Nanobody substitutions at the SufE interface

The target is the iron-sulfur metabolism associated protein SufE from Actinomycetota.

Target sequence: MSDMPPKLAEIVDEFAAAPRDVVLEMLLEFSDEMPPLPAELRGHEGMEQVPECQTQFFLSAEVRPDDTVQTWFDCPPEAPTTRAFAGILAEGLAGATTSEILAVPDDLYSRMGLATAISPLRIRGGTAILARLKRQIRDQQ

Starting nanobody, numbered sequentially along the chain: DVQLQASGGGSVQAGGSLRLSCVASQNIDDKWLMGWYRQVPGSQRERVALIYRERTYYAGSVEGRFTISRDNAKNSIYLQMNNLKPEDSAVYYCRAARRGVYWGQGTQVTVSS

Computed backbone of the complex, before any changes:
């Protein structure tokens, strides 16, 4: 049984069953659908850069009073695989609580079977995104 | 939420044919990864055939004998199973995936020698 957010668990299951070329198309779709930053965050004020990524990737997490978490990400369109990791988290974590997000396995992207389609370096970047997101959440508890 | 209803199973002698159908409760389009899986008691479900857009994928054990197809007007996928072998006996499940994963109830296929 997964204690992680139900929507993220479903996305994981969808990727895990997909053939390699379908995985790549799914990643591009998540990349295209990564939500834009609100106006007040477009200068990346208060956002954390993720140096493990091969590109200028930024994230922030806000724990709300009701224990749900708002996430924000920014990633250049020229880095679609890295951008896709953000798109997956933006959709999969929407409305999730701190406990659900902290329950997400650190090897999330490996469980999705992405190693068959993308490089270990890109997977390490995705792992770092998740780890830094969780740390921001823990720091607000 | 998507409900999937599989049908078309039955008993057949080796060398025979069956056609499985799976009907979705809402519109499916080319962005849905659709497929058939099968399971014998005591084993994991194994992937048999998938369809995504116009591309099809088959397990090696069924390639050349099984054909997956999609009819979006009927919200349906099909599995044409030819030259059936006793090893094909299993419960067959349809699966749909699009920003979520949905399974149908199984339909039994039994192939006697």
């Amino acid at each position: 049984m997964s204690d992680m957010p139900p929507k993220l668990a479903e996305i994981v299951d969808e990727f895990a069953a997909a053939p390699r070329d379908v995985v790549l198309e799914m990643l591009l779709e998540f990349s295209d659908e990564m939500p834009p930053l609100p106006a007040e965050l477009r200068g990346h004020e208060g956002m954390e850069q993720v140096p493990e990524c091969q590109t200028q990737f930024f994230l922030s997490a806000e724990v709300r009073p009701d224990d749900t978490v708002q996430t924000w990400f920014d990633c250049p369109p020229e880095a679609p695989t890295t951008r896709a990791f953000a798109g997956i988290l933006a959709e999969g974590l929407a409305g999730a609580t701190t406990s659900e997000i902290l329950a997400v396995p650190d090897d999330l992207y490996s469980r999705m079977g992405l190693a068959t389609a993308i490089s270990p370096l890109r997977i390490r970047g995705g792992t770092a995104i998740l780890a830094r997101l969780k740390r921001q959440i823990r720091d607000q508890q | 939420d998507v409900q999937l209803q599989a049908s078309g199973g039955g008993s057949v002698q080796a060398g025979g044919s069956l056609r499985l159908s799976c009907v979705a409760s809402q519109n499916i389009d080319d962005k849905w990864l659709m497929g058939w899986y099968r399971q014998v008691p005591g084993s994991q479900r194994e992937r048999v055939a998938l369809i995504y857009r116009e591309r099809t994928y088959y397990a090696g054990s069924v390639e050349g004998r099984f054909t997956i197809s999609r009819d979006n007007a009927k919200n349906s996928i099909y599995l044409q199973m030819n030259n059936l072998k006793p090893e094909d006996s299993a419960v067959y499940y349809c699966r749909a995936a699009r920003r979520g994963v949905y399974w149908g109830q199984g339909t039994q296929v039994t192939v006697s020698s």

All structures and binding effects here are computed predictions, not experimental measurements.

1. The nanobody receives Arg55→Ile in CDR2 and Arg95→Trp in CDR3. Arg55 forms salt bridges with target Asp21 and Glu25, while Arg95 hydrogen-bonds to the target's Asp13 backbone. Predicted binding is greatly improved, and this becomes the running best. Ile55 rests against target Asp21 and Trp95 against Ala17. Binder Lys31 and Leu33 gain contacts, though Tyr57 disengages. Added nonpolar packing may outweigh the lost polar bonds, but neither substitution can be credited alone.

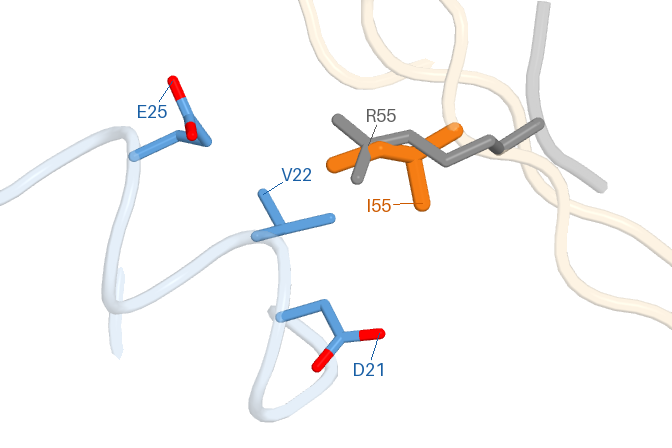
Arg55→Ile, with the old side chain gray, the new one orange, and target Asp21, Val22 and Glu25 blue. Dashes in these pictures mark polar contacts in a single prediction; the text follows the consensus of the predictions, so the two can differ.

2. This design combines Leu33→Phe in CDR1, Tyr52→Lys in CDR2 and Ala97→Asn in CDR3. On the target, Leu33 touches Ala18 and Val22, Ala97 meets Glu14, and Tyr52 covers Val22, Glu25 and Met26 while hydrogen-bonding to Glu29. It is a far poorer predicted binder. No reliable binding orientation emerges, so disrupted packing is only a guess.

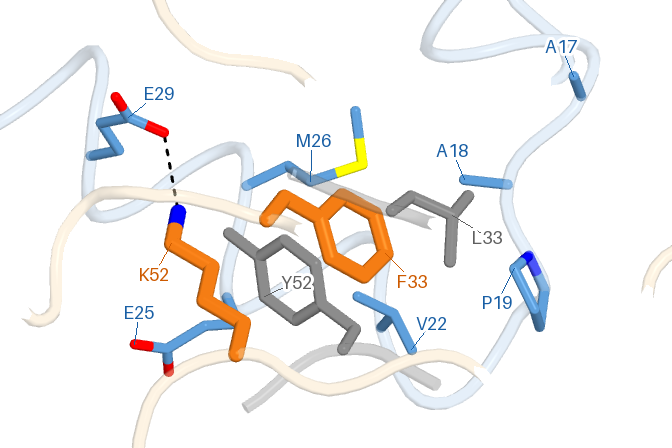
Tyr52→Lys and Leu33→Phe with target Ala18, Val22, Glu25, Met26 and Glu29.

3. Arg53→Ala in CDR2 is paired with Gly100→Tyr in CDR3. Arg53 makes a salt bridge with target Glu25, and Gly100 shares a backbone-to-backbone hydrogen bond with target Glu10. The pair is expected to hurt badly, and the nanobody's placement becomes uncertain. Losing a positive charge against this acidic surface could be responsible, as could crowding where the backbones meet.

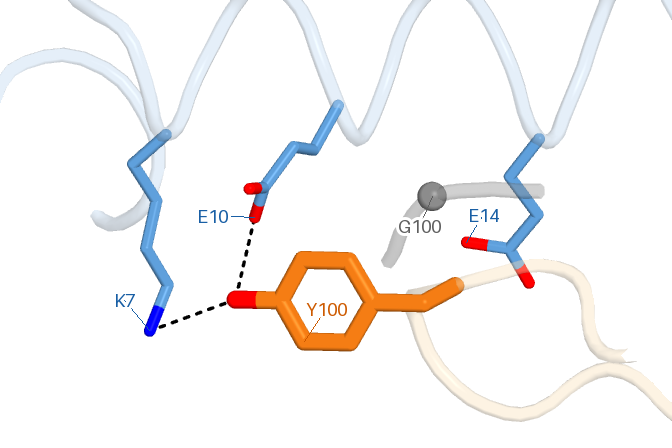
Gly100→Tyr with target Lys7, Glu10 and Glu14.

4. Met34→Leu in CDR1 joins Thr56→Ile and Tyr57→His in CDR2. None of the old residues touches the target consistently in the running best. The combination is predicted to be beneficial and is carried forward. His57 lies against target Pro19 and Asp21, hydrogen-bonding to the latter, and binder Ile55 reaches target Val22. These contacts may contribute, but Leu34 and Ile56, still without lasting contacts, could also act by shaping the loops.

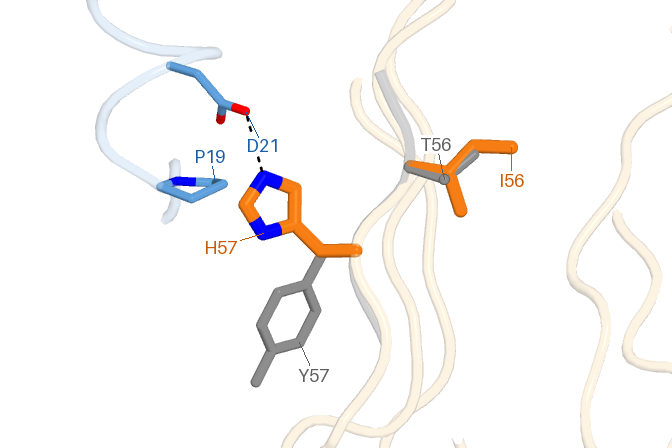
Tyr57→His and Thr56→Ile with target Pro19 and Asp21.

5. Next come Leu33→Phe and Ile55→Asn. Leu33 sits against target Ala18 and Val22, and Ile55 against target Asp21 and Val22. Predicted binding is sharply reduced. Phe33 adds target Met26 to its contacts and Asn55 hydrogen-bonds to target Glu25, but binder Arg47 loses its bond to the target's Ala17 backbone and binder Ala97 leaves target Glu14. The larger ring may unseat neighboring parts of the interface.

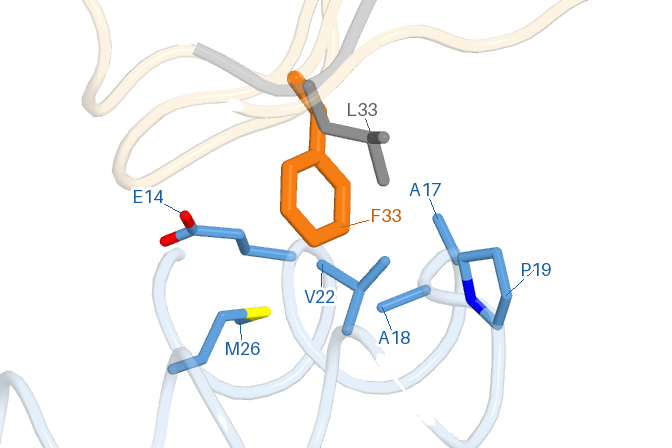
Leu33→Phe with target Glu14, Ala17, Ala18, Val22 and Met26.

6. Leu33→Asn and Ile55→Arg replace the same two aliphatic side chains around target Val22. This is predicted to be strongly deleterious, leaving no dependable model of the complex. Since the starting design accommodates Arg55, the likelier cause is the polar Asn33 facing a nonpolar patch.

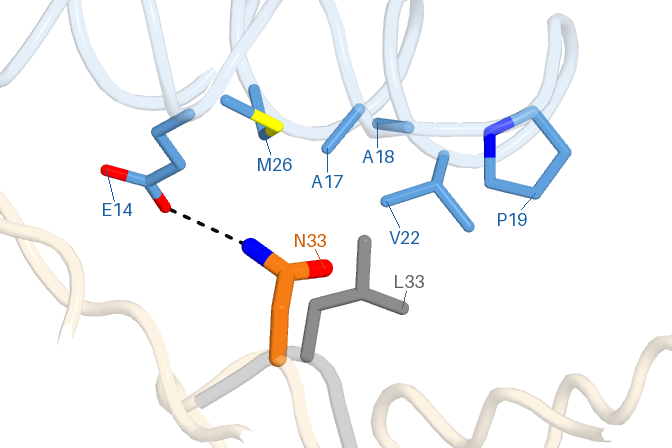
Leu33→Asn with target Ala18, Val22 and Met26.

7. The substitutions are Leu33→Tyr, Leu50→Asn in CDR2, and Ala97→Leu. On the target, Leu33 contacts Ala18 and Val22, Leu50 contacts Pro19, and Ala97 contacts Glu14. Together they are predicted to destabilize the complex severely. The binding geometry is unresolved, but enlarging two packed side chains while making a third polar plausibly spoils the fit.

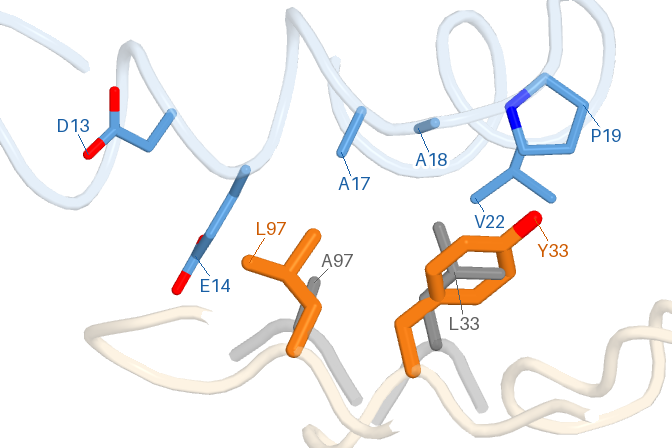
Leu33→Tyr and Ala97→Leu with target Glu14, Ala18 and Val22.

8. Ile55→Arg, Ile56→Thr and His57→Tyr restore the starting CDR2. Ile55 touches target Asp21 and Val22, His57 touches target Pro19 and Asp21, and Ile56 has no regular partner. Predicted binding is essentially unchanged, so the running best stays. Arg55 recovers both salt bridges, and Tyr57 makes the histidine's contacts plus one with target Val22. This stretch apparently accepts different chemistries. The design differs from design 1 only by Met34→Leu, which suggests that Leu34 contributes to the gain in design 4.

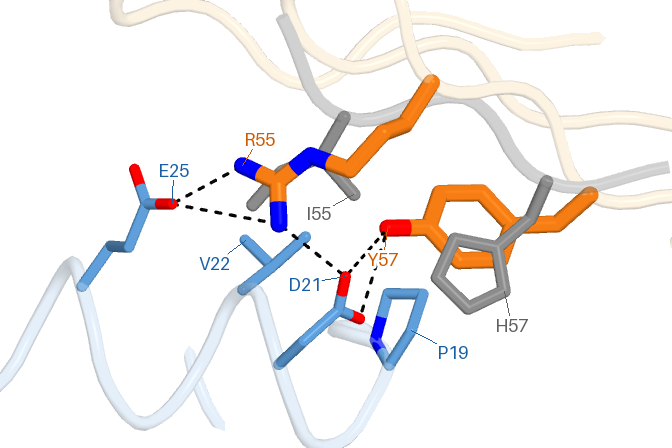
His57→Tyr and Ile55→Arg with target Pro19, Asp21, Val22 and Glu25.

9. Here Leu33→Phe accompanies Ile55→Val and Trp95→Arg. Leu33 and Ile55 flank target Val22, and Trp95 lies on target Ala17. The result is a much poorer predicted binder with no settled orientation. Phe33 is again suspect, and giving up the tryptophan's broad packing surface may add to the cost.

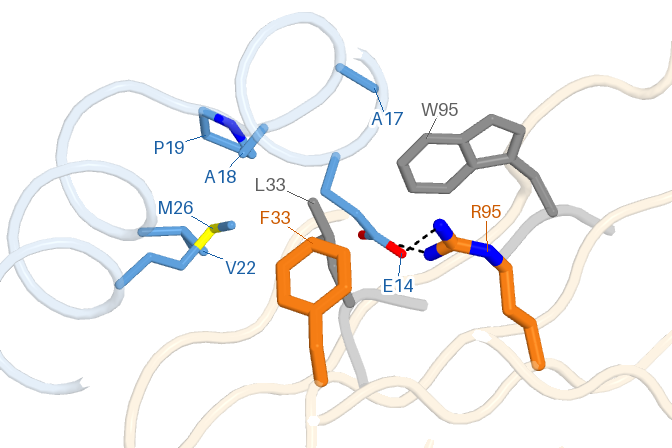
Leu33→Phe and Trp95→Arg with target Ala17, Ala18 and Val22.

10. This design carries Leu33→Ile and Gly100→His. The leucine meets target Ala18 and Val22, and the glycine bonds to the target's Glu10 backbone. The pair is expected to hurt considerably. Ile33 trades target Ala18 for Met26, His100 touches and hydrogen-bonds to target Glu10 without the backbone pairing, and binder Ala97 loses target Glu14. Branching nearer the backbone at 33, or added bulk at 100, may shift how CDR3 sits.

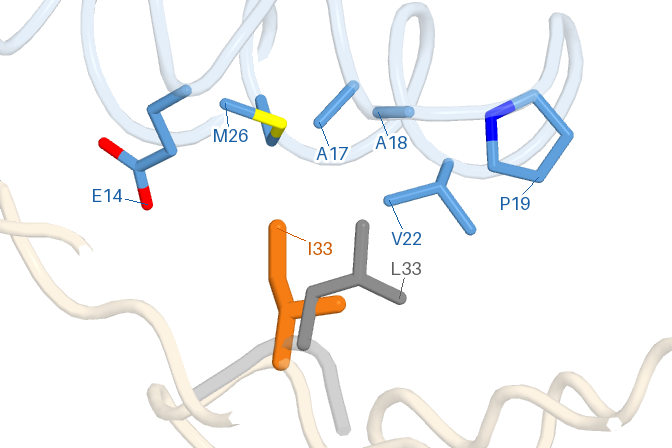
Leu33→Ile with target Glu14, Ala18, Val22 and Met26.

11. Leu50→Pro, Tyr52→Phe and Arg99→Asn are tried together. Leu50 touches target Pro19, and Tyr52 spans target Val22, Glu25 and Met26. Arg99, in CDR3, lies against target Ile11 and Phe30, forms salt bridges with Glu14 and Glu91, and bonds to Glu14 through its own backbone. Predicted binding is greatly reduced, and no trustworthy arrangement is found. Asparagine lacks arginine's reach and charge, and proline may distort the strand at position 50.

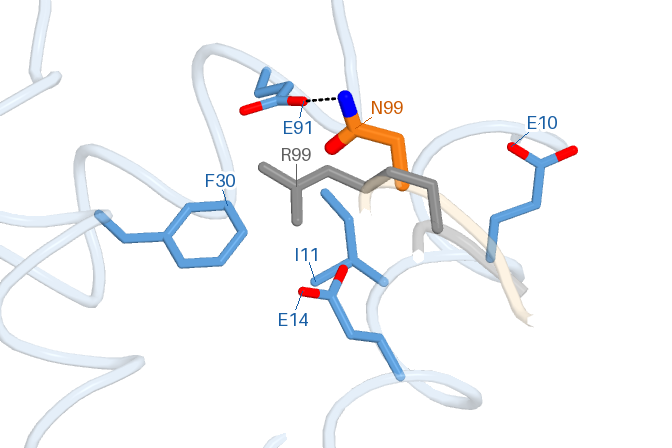
Arg99→Asn with target Ile11, Glu14, Phe30 and Glu91.

12. Ile55→Asp and His57→Leu alter two neighbors of target Asp21. Ile55 also touches target Val22, while His57 hydrogen-bonds to Asp21 and touches target Pro19. The pair is predicted to stabilize the complex and becomes the running best. Leu57 keeps the packing without the hydrogen bond, and Asp55 sits near the like-charged target Glu25. Binder Leu33 shifts from target Val22 to Met26, binder Arg47 moves from target Ala17 to Pro19, and binder Arg53 adds packing against Glu25. This resettling may offset the repulsion, but the contacts do not clearly explain the gain.

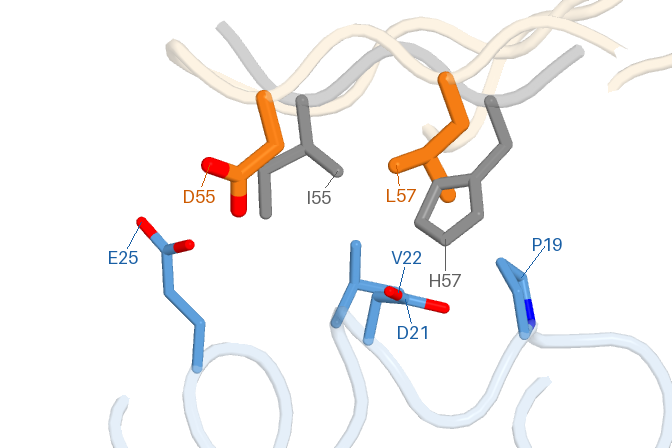
His57→Leu and Ile55→Asp with target Pro19, Asp21, Val22 and Glu25.

13. Tyr52→Phe comes with Asp55→Tyr. Tyr52 covers target Val22, Glu25 and Met26, and Asp55 lies close to that same glutamate. The design is predicted to be deleterious. Tyr55 spreads over target Pro19, Asp21 and Val22, but binder Phe52 and Leu33 both lose target Met26, and the packing just gained by Arg47 and Arg53 disappears. Those losses may outweigh relief of the charge repulsion.

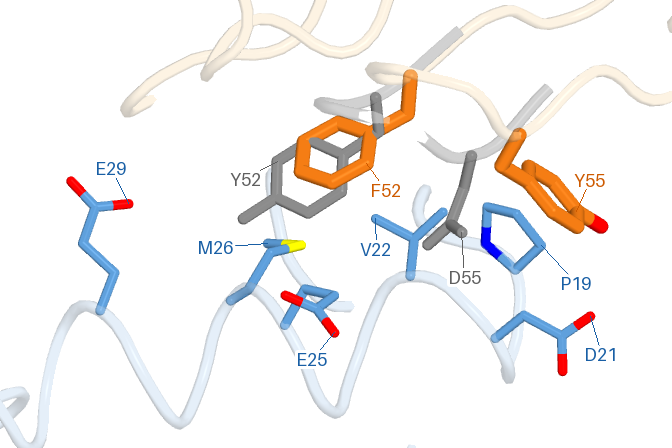
Tyr52→Phe and Asp55→Tyr with target Pro19, Asp21, Val22, Glu25 and Met26.

14. The substitutions are Leu33→Ile, Tyr52→Trp and Arg99→Ser. Leu33 and Tyr52 share target Met26, while Arg99 now pairs with target Glu14, Glu29 and Glu91. This is a far poorer predicted binder, and it cannot be placed reliably. Serine cannot replace those salt bridges, and the other two changes may disturb packing around Met26.

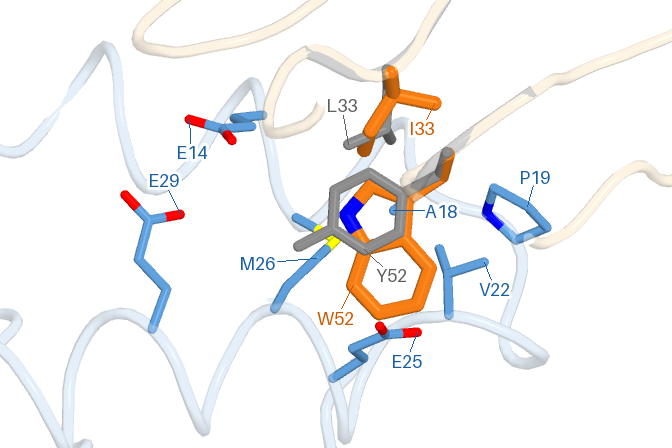
Tyr52→Trp and Leu33→Ile laid onto the earlier design's pose, with target Ala18, Val22, Glu25 and Met26.

15. Arg99→Ala and Gly100→Ser change adjacent CDR3 residues. Arg99 engages the target's glutamate cluster along with Ile11 and Phe30, and Gly100 pairs with the target's Glu10 backbone. They are predicted to destabilize the complex greatly, leaving its geometry in doubt. With the other loops unchanged, this points to the two positions as an anchor, though their shares cannot be separated.

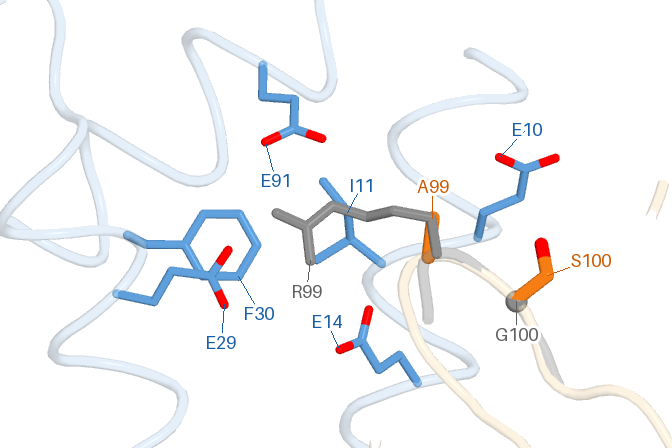
Arg99→Ala and Gly100→Ser overlaid on the earlier design's pose, with target Glu10, Glu14, Glu29, Phe30 and Glu91.

16. This design combines Tyr52→Phe, Arg53→Ser and Gly100→Trp. Tyr52 lies along target Val22, Glu25 and Met26, Arg53 pairs with target Glu25, and Gly100 bonds to target Glu10. The set is expected to hurt severely. No convincing bound structure results, but a lost salt bridge and a bulky ring in place of glycine are plausible causes.

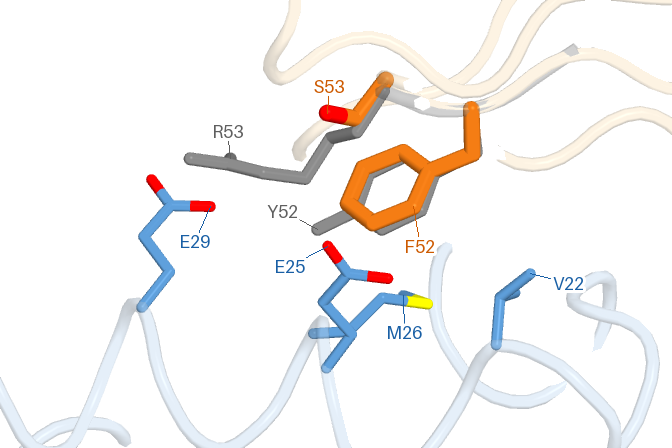
Tyr52→Phe and Arg53→Ser placed on the earlier design's pose, with target Val22, Glu25, Met26 and Glu29.

The best overall is design 12, a far better predicted binder than the start, with a confidently modelled interface. It carries Met34→Leu, Arg55→Asp, Thr56→Ile, Tyr57→Leu and Arg95→Trp.

Final sequence: DVQLQASGGGSVQAGGSLRLSCVASQNIDDKWLLGWYRQVPGSQRERVALIYREDILYAGSVEGRFTISRDNAKNSIYLQMNNLKPEDSAVYYCWAARRGVYWGQGTQVTVSS

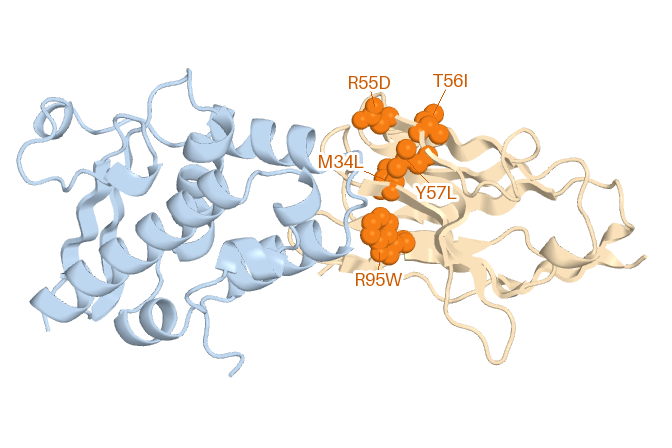
The whole final complex, with the target pale blue, the nanobody pale orange, and side chains that differ from the start as orange spheres.

The predictions favor positive side chains facing SufE's helical glutamates. Binder Arg99 reaches target Glu14, Glu29 and Glu91, while binder Arg98, Arg53 and Lys31 pair with target Glu29, Glu25 and Glu33, respectively. They also favor closely fitted packing from target Ala17 to Met26: Trp95 on Ala17, Leu33 on Ala18 and Met26, Leu50 and Leu57 on Pro19, and Tyr52 across Val22, Glu25 and Met26. Small residues appear to suit binder positions 97 and 100, where CDR3 approaches target Glu14 and Glu10. Binder positions 55 and 57 are more permissive, depending on their neighbors.

The changes to avoid, according to the predictions, are replacing Leu33 or Tyr52 even with similar residues, removing the charge at 53 or 99, and adding bulk at 97 or 100. Every design making such a change is a poorer predicted binder, although each carries several substitutions, so the case against any single one remains an inference.